Reshaping an antibody against a DUF721 domain-containing protein

The target was a DUF721 domain-containing protein from Bacteroidota, possibly a single domain of it: MRKSNTENIGNLLQDFVRILNIDEKLKETKIISAWEKLVGKRISKATSNIYIRNHILYVHVSSSIVRQELSMVKEDLLMRLNTEQAEGLLDKIVIK

The starting binder was an antibody Fv of 224 residues: VH: EVQLQQSGAELVRPGALVKLSCKASGFTFTNEENHWVKQRPEQGLELIGWINPKKGKTIYDPKFQDKASITADTSSNTAYLQLSSLTSEDTAVYYCARLWGIQSLYWGQGTTLTVSS VL: DIKMTQSPSSMSASLGESVTITCKASRDLSNKLSWYQQKPWKSPKTLIYYATMLDDGVPSRFSGSGSGQDYSLTISSLESDDTATYYCLQNYSPPYTFGSGTKLELK

Structure prediction before any mutation:
């Protein structure tokens, strides 16, 4: 009985974590797929890699001019992404 | 990919009422602000007003407070501009514009309104 | 409401010249200012947003500068296609307000 209760609680926690991970992945996919429409083709073409890790959006750019431009709008972009696409998922944006 | 399609040209008599529409398609943000802008022939751009349909907030330029009524239907992604008590001074092209991406307005093709006796 | 003072109201310039259009706001816009080009019988087209950022498809001969209350649009190496009216717009606070426009004609 005690062993059975422990296994049941463990299974419920695993299901809960799995559901949270699926929802988070769906939000991440929405954010990444929306990148070109959000920043335009010029900036999107300069984006060599984009991903989310530990609630941080990492954006790798090939142009120092684009890096500077993204840095100027980074706080507005974070707010807009969290309100419209991320629903509070992102803590910050890092531009590399 | 984001497109704003405005309703067709209108020819109306003075004193009439007209309702213009602006439908957005493509990827849109839910808090998008919709603006209506008037341009009389060979004149500059005049803001009529602005609506945020999610927040239910509407702001008018004082010149248009008694002339214009701005509404929106979020289910059809459409904004409306109603103009009442039309005069020849209302003859203009009317544009809708929506905020998109990083602080840029996207413009519709314009609707020509002609008020003629 | 934020007042936008745009100058000049009109100008003439030759092909290949450089021109500058200015826009002064009644308060600090924190670079939330955009520039639009409008050709006859067409809707406005975005050139510059956030004071300095080129919109997609805009030639690099267009540039924006300024901060605070004072902003400029510069068009270098003028081409015949640049004949248009240019407007600034403050995107700082609704209701967003336009400059009065600058009509650019080529000699």
């Amino acid at each position: 009985m005690r062993k059975s209760n422990t296994e049941n609680i463990g299974n419920l926690l695993q299901d809960f974590v799995r559901i949270l991970n699926i929802d988070e992945k769906l939000k991440e996919t929405k954010i990444i797929s929306a990148w070109e429409k959000l920043v335009g083709k010029r900036i999107s073409k300069a984006t060599s890699n984009i991903y989310i890790r530990n609630h941080i959006l990492y954006v790798h750019v090939s142009s120092s001019i684009v890096r500077q431009e993204l840095s100027m709008v980074k706080e507005d972009l974070l707010m807009r992404l969290n309100t419209e696409q991320a629903e509070g998922l992102l803590d910050k944006i890092v531009i590399k | 990919e984001v497109q704003l399609q405005q309703s067709g040209a209108e020819l109306v008599r003075p004193g009439a009422l007209v309702k213009l529409s602006c439908k957005a398609s493509g990827f849109t943000f839910t808090n998008e602000e919709n603006h209506w802008v008037k341009q009389r022939p060979e004149q500059g751009l005049e803001l009529i007003g602005w609506i945020n349909p999610k927040k239910g907030k509407t702001i008018y330029d004082p010149k248009f407070q008694d002339k214009a009524s701005i509404t929106a239907d979020t289910s059809s992604n459409t904004a409306y501009l109603q103009l009442s008590s039309l005069t020849s001074e209302d003859t203009a092209v009317y544009y809708c514009a929506r905020l998109w991406g990083i602080q840029s307005l996207y413009w519709g093709q314009g609707t020509t309104l002609t008020v003629s006796s | 409401d934020i007042k936008m003072t745009q100058s000049p109201s009109s100008m003439s310039a030759s092909l290949g010249e450089s021109v500058t259009i200015t826009c002064k706001a009644s308060r600090d816009l924190s670079n939330k200012l955009s520039w639009y080009q409008q050709k006859p019988w067409k809707s406005p087209k975005t050139l510059i947003y956030y004071a300095t950022m080129l919109d997609d498809g805009v030639p690099s001969r267009f540039s924006g500068s300024g901060s605070g209350q004072d902003y400029s649009l510069t068009i270098s190496s003028l081409e015949s296609d640049d004949t248009a009216t240019y407007y600034c717009l403050q995107n700082y606070s609704p209701p967003y307000t336009f400059g009065s426009g600058t009509k650019l004609e080529l000699k």

Binder residues are marked HC (heavy chain) or LC (light chain), and unmarked residues belong to the target. Numbering runs sequentially along each chain shown. Every structure and effect on binding described here was computed, not measured.

The site was mostly helical. In the starting model, HC Phe27 of CDR-H1 rested on Ala34 and Lys37, HC Phe29, HC Thr30 and HC Asn31 gathered around Glu84, and HC Glu32 formed a salt bridge with Arg80. In CDR-H3, the backbone of HC Gly101 hydrogen-bonded to Arg80, and HC Ile102 lay against Val39 and Val73. CDR-L2 covered Glu69, Met72 and Val73, along with the stretch from Gly40 to Arg42. Each step began from the baseline, the best design up to that point, and was compared with it.

Step 1 made HC Asn31→Tyr in CDR-H1, which on this prediction would leave binding about the same. The asparagine had hydrogen-bonded to Glu84 through both backbone and side chain. The tyrosine leaned against Glu84 instead, and HC Phe29 lost its contact there. Ring packing may have roughly repaid the lost bonds. The change was not kept.

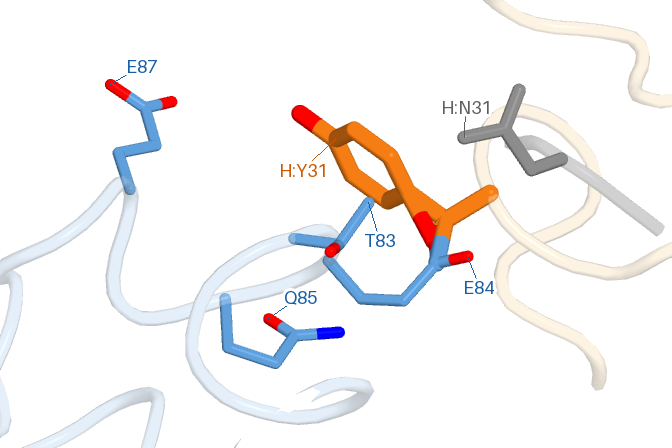
HC Asn31→Tyr, with the old side chain in gray, the new one in orange, and target residues Thr83, Glu84, Gln85 and Glu87 in blue. Each close-up shows one of several predicted models, with close polar atoms joined by dashes; some don't hold up in repeat predictions, and the text doesn't count them.

With HC Phe29→Asn and LC Met53→Ile in place in step 2, the target was predicted to be engaged better than by the baseline. At HC 29, packing against Leu38 and Glu84 gave way to a hydrogen bond with Glu84, a natural partner for an amide, although HC Thr30 lost its side-chain bond to that glutamate. In CDR-L2, the isoleucine met Glu69 and Met72 as the methionine had. This step could not divide the credit, and both changes entered the baseline.

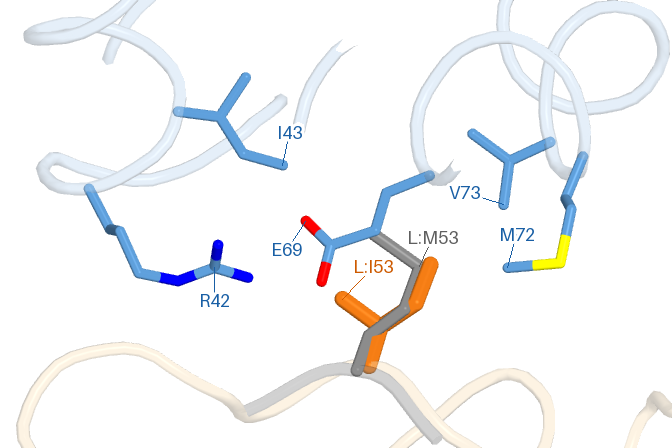
LC Met53→Ile among target residues Arg42, Ile43, Glu69, Met72 and Val73.

The change in step 3 was LC Thr52→Glu, and the binder's predicted hold on the target was far looser. This CDR-L2 threonine had only grazed Met72. The variant could not be placed reliably on the target, so no contacts explained the large loss, and it was discarded.

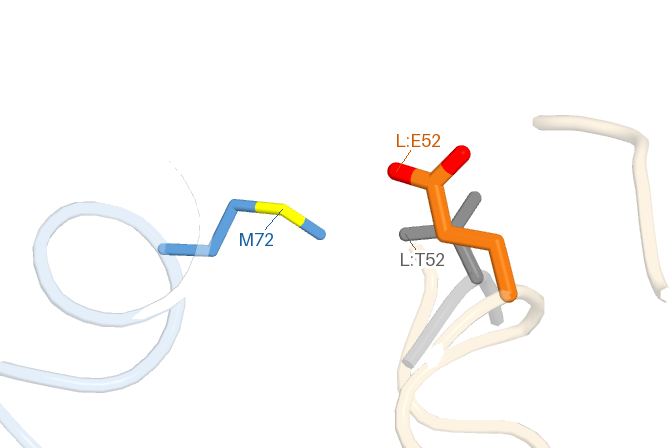
LC Thr52→Glu beside target residue Met72.

Step 4 made HC Leu99→Pro in CDR-H3, which was predicted to make little difference to binding. The leucine had rested against Arg80, whereas the proline had no consistent contact, and the backbone bond from HC Ile102 to Arg80 also went. Those contacts apparently contributed little. The baseline kept its leucine.

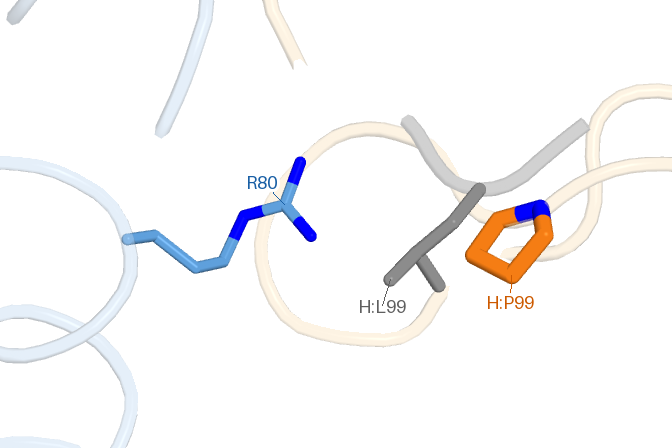
HC Leu99→Pro beside target residue Arg80.

With HC Trp100→Leu in step 5, the modelled binder engaged the target better than the baseline did. Old and new side chains alike only brushed Lys37. Elsewhere, the backbone of HC Gly26 gained a hydrogen bond to Lys37, while that of HC Ile102 lost its bond to Arg80. A smaller residue in CDR-H3 may have let CDR-H1 settle against the lysine. The change was carried forward.

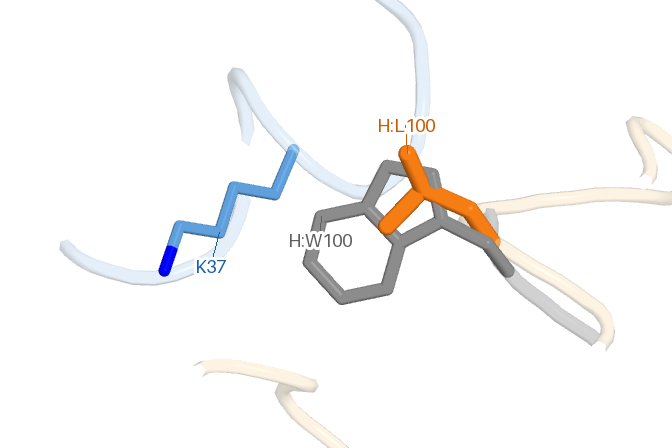
HC Trp100→Leu beside target residue Lys37.

The change in step 6 was LC Thr52→Ile, and the computed hold was looser. The isoleucine pressed against Met72, which the threonine had scarcely reached, but LC Ile53 lost that same methionine and HC Ile102 lost its backbone-to-backbone bond with Leu38. The new contact seemed to come at the expense of existing ones. Threonine stayed.

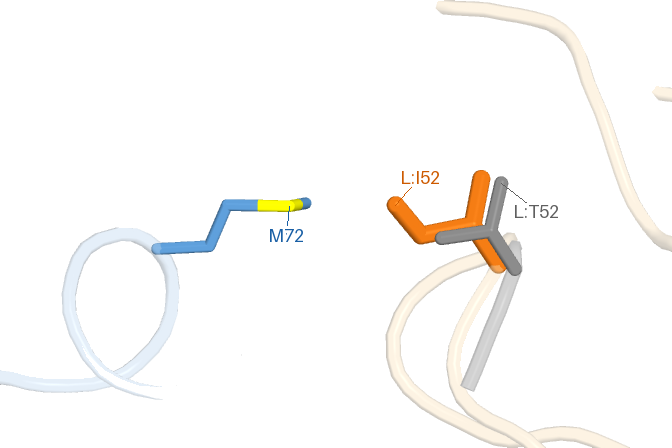
LC Thr52→Ile beside target residue Met72.

Step 7 combined HC Thr28→Lys with HC Asn29→Ile, which on this prediction would weaken binding. The threonine had lain against Ala34 and Lys37, and the asparagine against Glu84, with a backbone hydrogen bond. Neither replacement kept a stable contact, and HC Gly26 lost its bond to Lys37. Repulsion between the new lysine and Lys37 was one possible cause, and the loss of a polar partner for Glu84 another. Both changes were dropped.

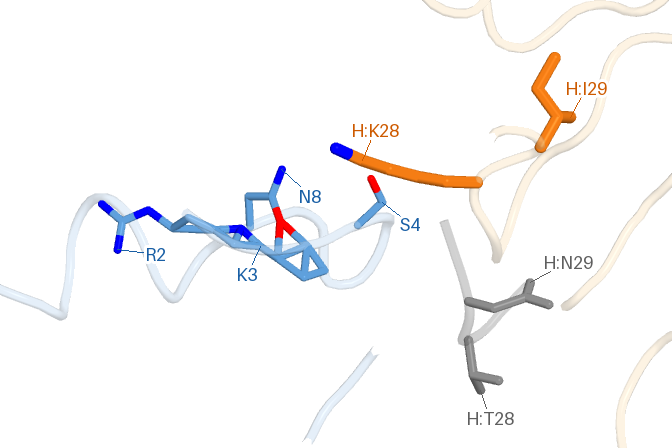
HC Thr28→Lys and HC Asn29→Ile, with the old binder laid onto the new pose and target residues Arg2, Lys3, Ser4 and Asn8 drawn.

With LC Ile53→Leu in step 8, predicted engagement was far worse than the baseline's. The isoleucine had sat against Glu69 and Met72, and the variant yielded no trustworthy pose. Since these side chains are isomers, shape may have mattered more than hydrophobicity, though there were no new contacts to show how. Isoleucine was retained.

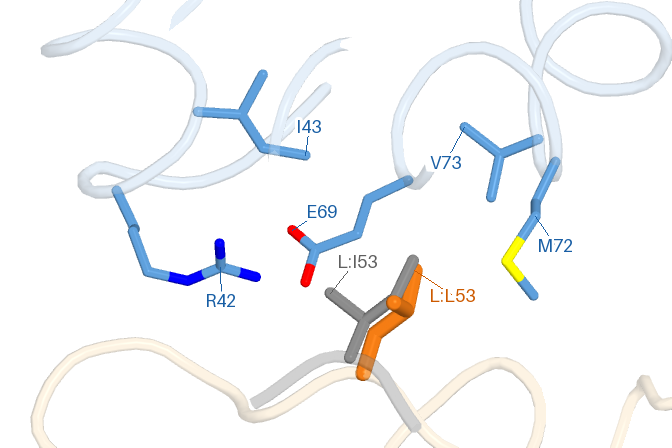
LC Ile53→Leu among target residues Arg42, Ile43, Glu69, Met72 and Val73.

The change in step 9 was HC Gly101→Ala, and the expected hold was far looser. The glycine's backbone had bonded to Arg80, while the alanine variant had no dependable placement. Glycine fits tight spaces and allows backbone angles that other residues resist, and CDR-H3 may have needed either property. The glycine remained.

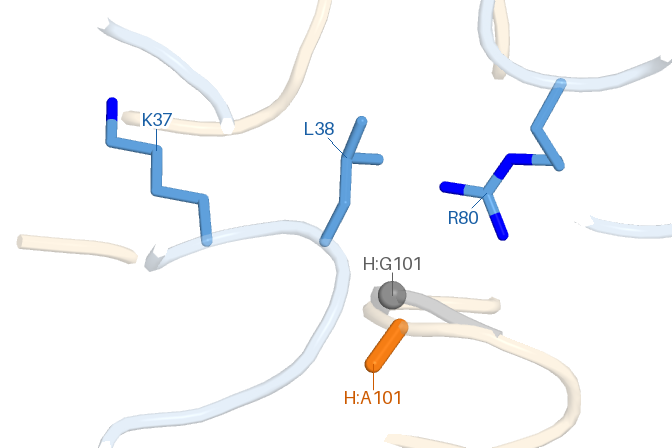
HC Gly101→Ala near target residues Lys37, Leu38 and Arg80.

Step 10 paired LC Tyr49→Asp with LC Asp56→His, and binding was predicted to be much weaker. The framework tyrosine had lightly touched Val39 and Ile43. The CDR-L2 aspartate had fitted against Gly40 and Lys41 and bonded to the backbone of Lys41 and Arg42, a role that suits a small carboxylate. No reliable pose emerged. Either losing those bonds or putting a charge beside nonpolar residues could have been responsible, and neither change was kept.

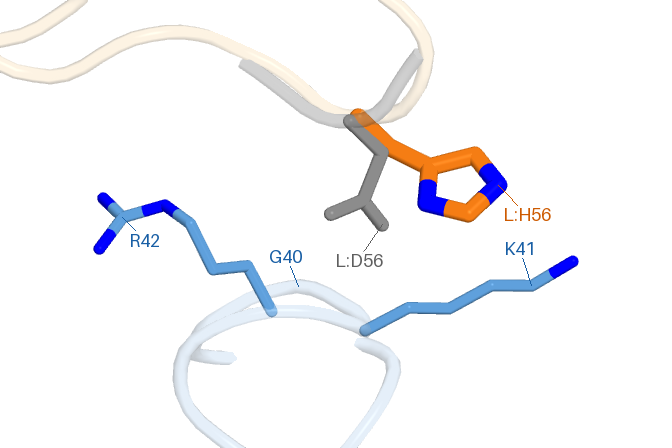
LC Asp56→His near target residues Gly40, Lys41 and Arg42, with the variant laid onto the earlier design's pose.

With LC Tyr50→Gly and LC Asp56→Trp in step 11, computed engagement fell far below the baseline's. The first change removed a ring that had rested on Val73, and the second put a bulky ring where the aspartate had bonded to the target backbone. The complex could not be modelled with confidence, and the two effects could not be separated. The pair was set aside.

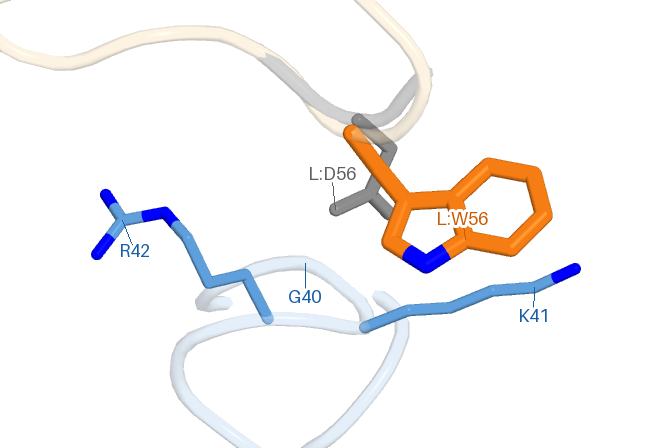
LC Asp56→Trp near target residues Gly40, Lys41 and Arg42, with the variant laid onto the earlier design's pose.

The changes in step 12 were HC Asn31→Tyr and HC Ser104→Gly, and the predicted hold was tighter. By now the asparagine only skimmed Glu84, and the tyrosine lay against Thr83. Neither residue at HC 104 held a contact, but HC Ile102 and HC Gln103 gained packing on Val39, and HC Gln103 bonded to the backbone of Lys37. Glycine may have let CDR-H3 seat more closely. The tyrosine had been neutral in step 1, but on a different baseline, so it too could have contributed. Both changes were carried forward.

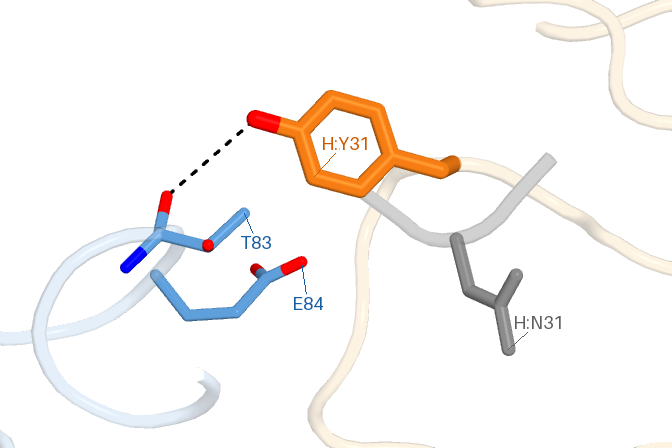
HC Asn31→Tyr beside target residues Thr83 and Glu84.

Step 13 made HC Thr28→Ser and HC Leu100→Gly, which on this prediction would weaken binding. The threonine had fitted against Lys37 and Leu38, whereas the serine merely grazed these and Gln85. HC 100 stayed at the fringe of Lys37, yet that lysine lost its packing with HC Val2 and its bonds with HC Gly26 and HC Gln103. Trimming both side chains may have left it poorly supported. The baseline stood.

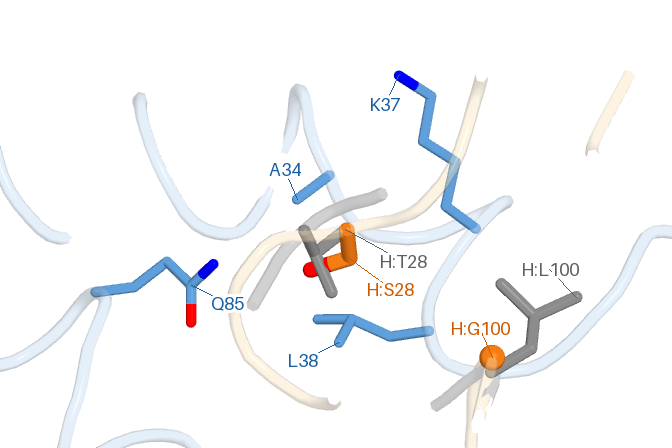
HC Thr28→Ser and HC Leu100→Gly near target residues Ala34, Lys37, Leu38 and Gln85.

With HC Leu99→Phe and HC Gly101→Asn in step 14, the target was predicted to be engaged far worse. The phenylalanine gave up the leucine's faint contact with Arg80. The asparagine kept the backbone bond to Arg80, touched Leu38 and bonded to the backbone of Lys37. However, HC Ile102 and HC Gln103 lost their bonds to the target backbone, and HC Val2 left Lys37. Together with step 9, this suggested that a side chain at HC 101 disturbed the loop, although the phenylalanine might have shared the blame. Neither was kept.

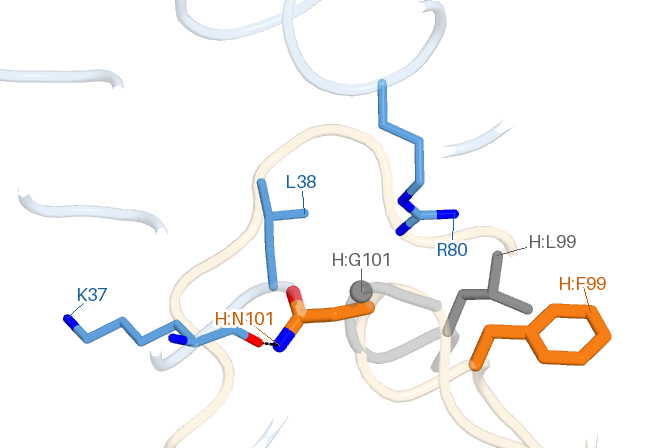
HC Gly101→Asn and HC Leu99→Phe near target residues Lys37, Leu38 and Arg80.

The changes in step 15 were HC Leu99→Ile and LC Tyr50→Lys, and the modelled hold was far looser. Contact between HC 99 and Arg80 stayed marginal. The tyrosine had covered Val73 and Asp76 and hydrogen-bonded to the latter. The lysine, despite its charge, made no salt bridge with Asp76 and lay on Met72 and Val73, while LC Ile53 lost Met72. The contacts pointed toward the missing ring, though that change was not tested alone. Both were discarded.

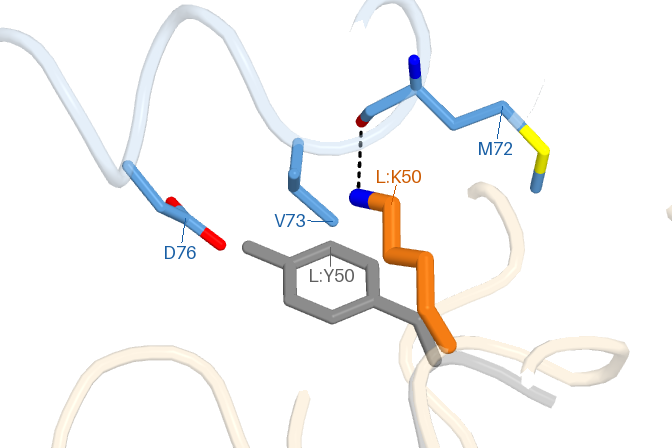
LC Tyr50→Lys near target residues Met72, Val73 and Asp76.

Step 16 made LC Leu54→Ile and LC Asp55→Ala in CDR-L2, which on this prediction would strengthen binding. The leucine's backbone had bonded to Arg42, which the isoleucine hardly touched, and LC 55 had no lasting contact before or after. The contacts did not explain the gain. Both changes joined the baseline.

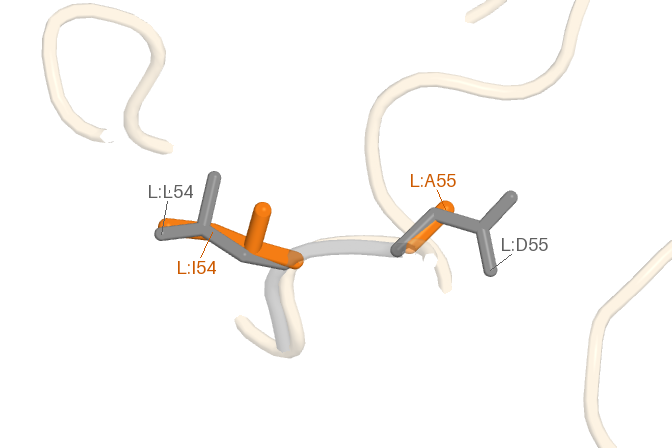
LC Leu54→Ile and LC Asp55→Ala, with no target residue close enough to be drawn.

With LC Ile53→Met in step 17, restoring the starting residue, predicted engagement was worse than the baseline's. Both side chains met Glu69 and Met72, so the contacts did not distinguish them. The reversal did isolate a change from step 2, showing that isoleucine was favored in its own right in this design. Its stiffer, β-branched shape may have fitted better than either methionine or leucine, and it was retained.

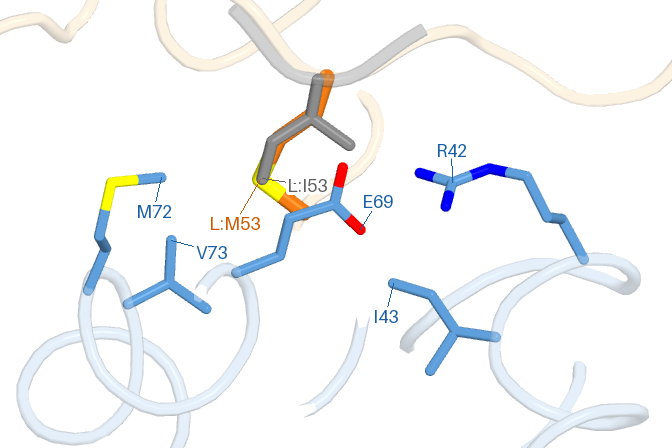
LC Ile53→Met among target residues Arg42, Ile43, Glu69, Met72 and Val73.

The best design overall came from step 16: VH: EVQLQQSGAELVRPGALVKLSCKASGFTNTYEENHWVKQRPEQGLELIGWINPKKGKTIYDPKFQDKASITADTSSNTAYLQLSSLTSEDTAVYYCARLLGIQGLYWGQGTTLTVSS VL: DIKMTQSPSSMSASLGESVTITCKASRDLSNKLSWYQQKPWKSPKTLIYYATIIADGVPSRFSGSGSGQDYSLTISSLESDDTATYYCLQNYSPPYTFGSGTKLELK

It carried HC Phe29→Asn, HC Asn31→Tyr, HC Trp100→Leu, HC Ser104→Gly, LC Met53→Ile, LC Leu54→Ile and LC Asp55→Ala. It was predicted to bind far better than the starting design, with moderate confidence in the modelled interface.

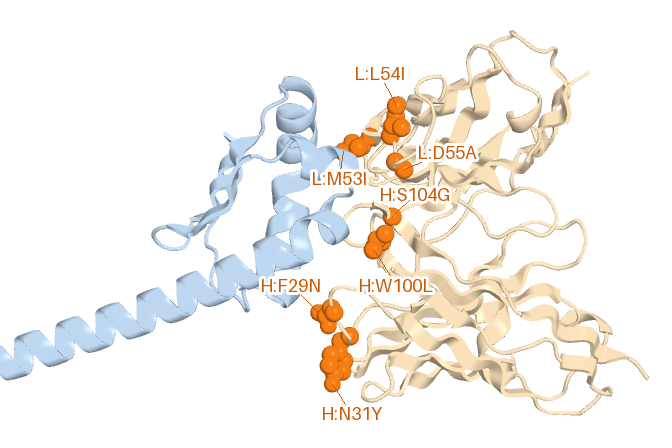
The whole final complex, with the target in pale blue, the binder in pale orange, and side chains that differ from the start as orange spheres.

Against this target, the predictions favored a CDR-H3 that could meet the target backbone: glycine at HC 101 by Arg80, a hydrophobic HC Ile102 bonded to Leu38 and resting on Val39, Val73 and Leu77, and a polar HC Gln103 bonded to Lys37. Leucine was preferred to tryptophan at HC 100. HC Val2, HC Gly26 and HC Thr28 surrounded Lys37, HC Asn29 met Glu84, and HC Lys54 bonded to the backbone of Thr83. The acidic HC Glu32 paired with Arg80, though it lay near the like charge of Glu84.

In CDR-L2, the favored design had an aromatic hydrogen-bond donor at LC 50 for Val73 and Asp76, isoleucine at LC 53 for Glu69 and Met72, and a small carboxylate at LC 56 for the backbone of Lys41 and Arg42. Single changes argued against alanine at HC 101, glutamate or isoleucine at LC 52, and leucine or methionine at LC 53. Paired changes warned, less specifically, against replacing HC Thr28, LC Tyr50 or LC Asp56. A new contact was not enough to improve predicted binding when neighboring residues lost their bonds to the target backbone.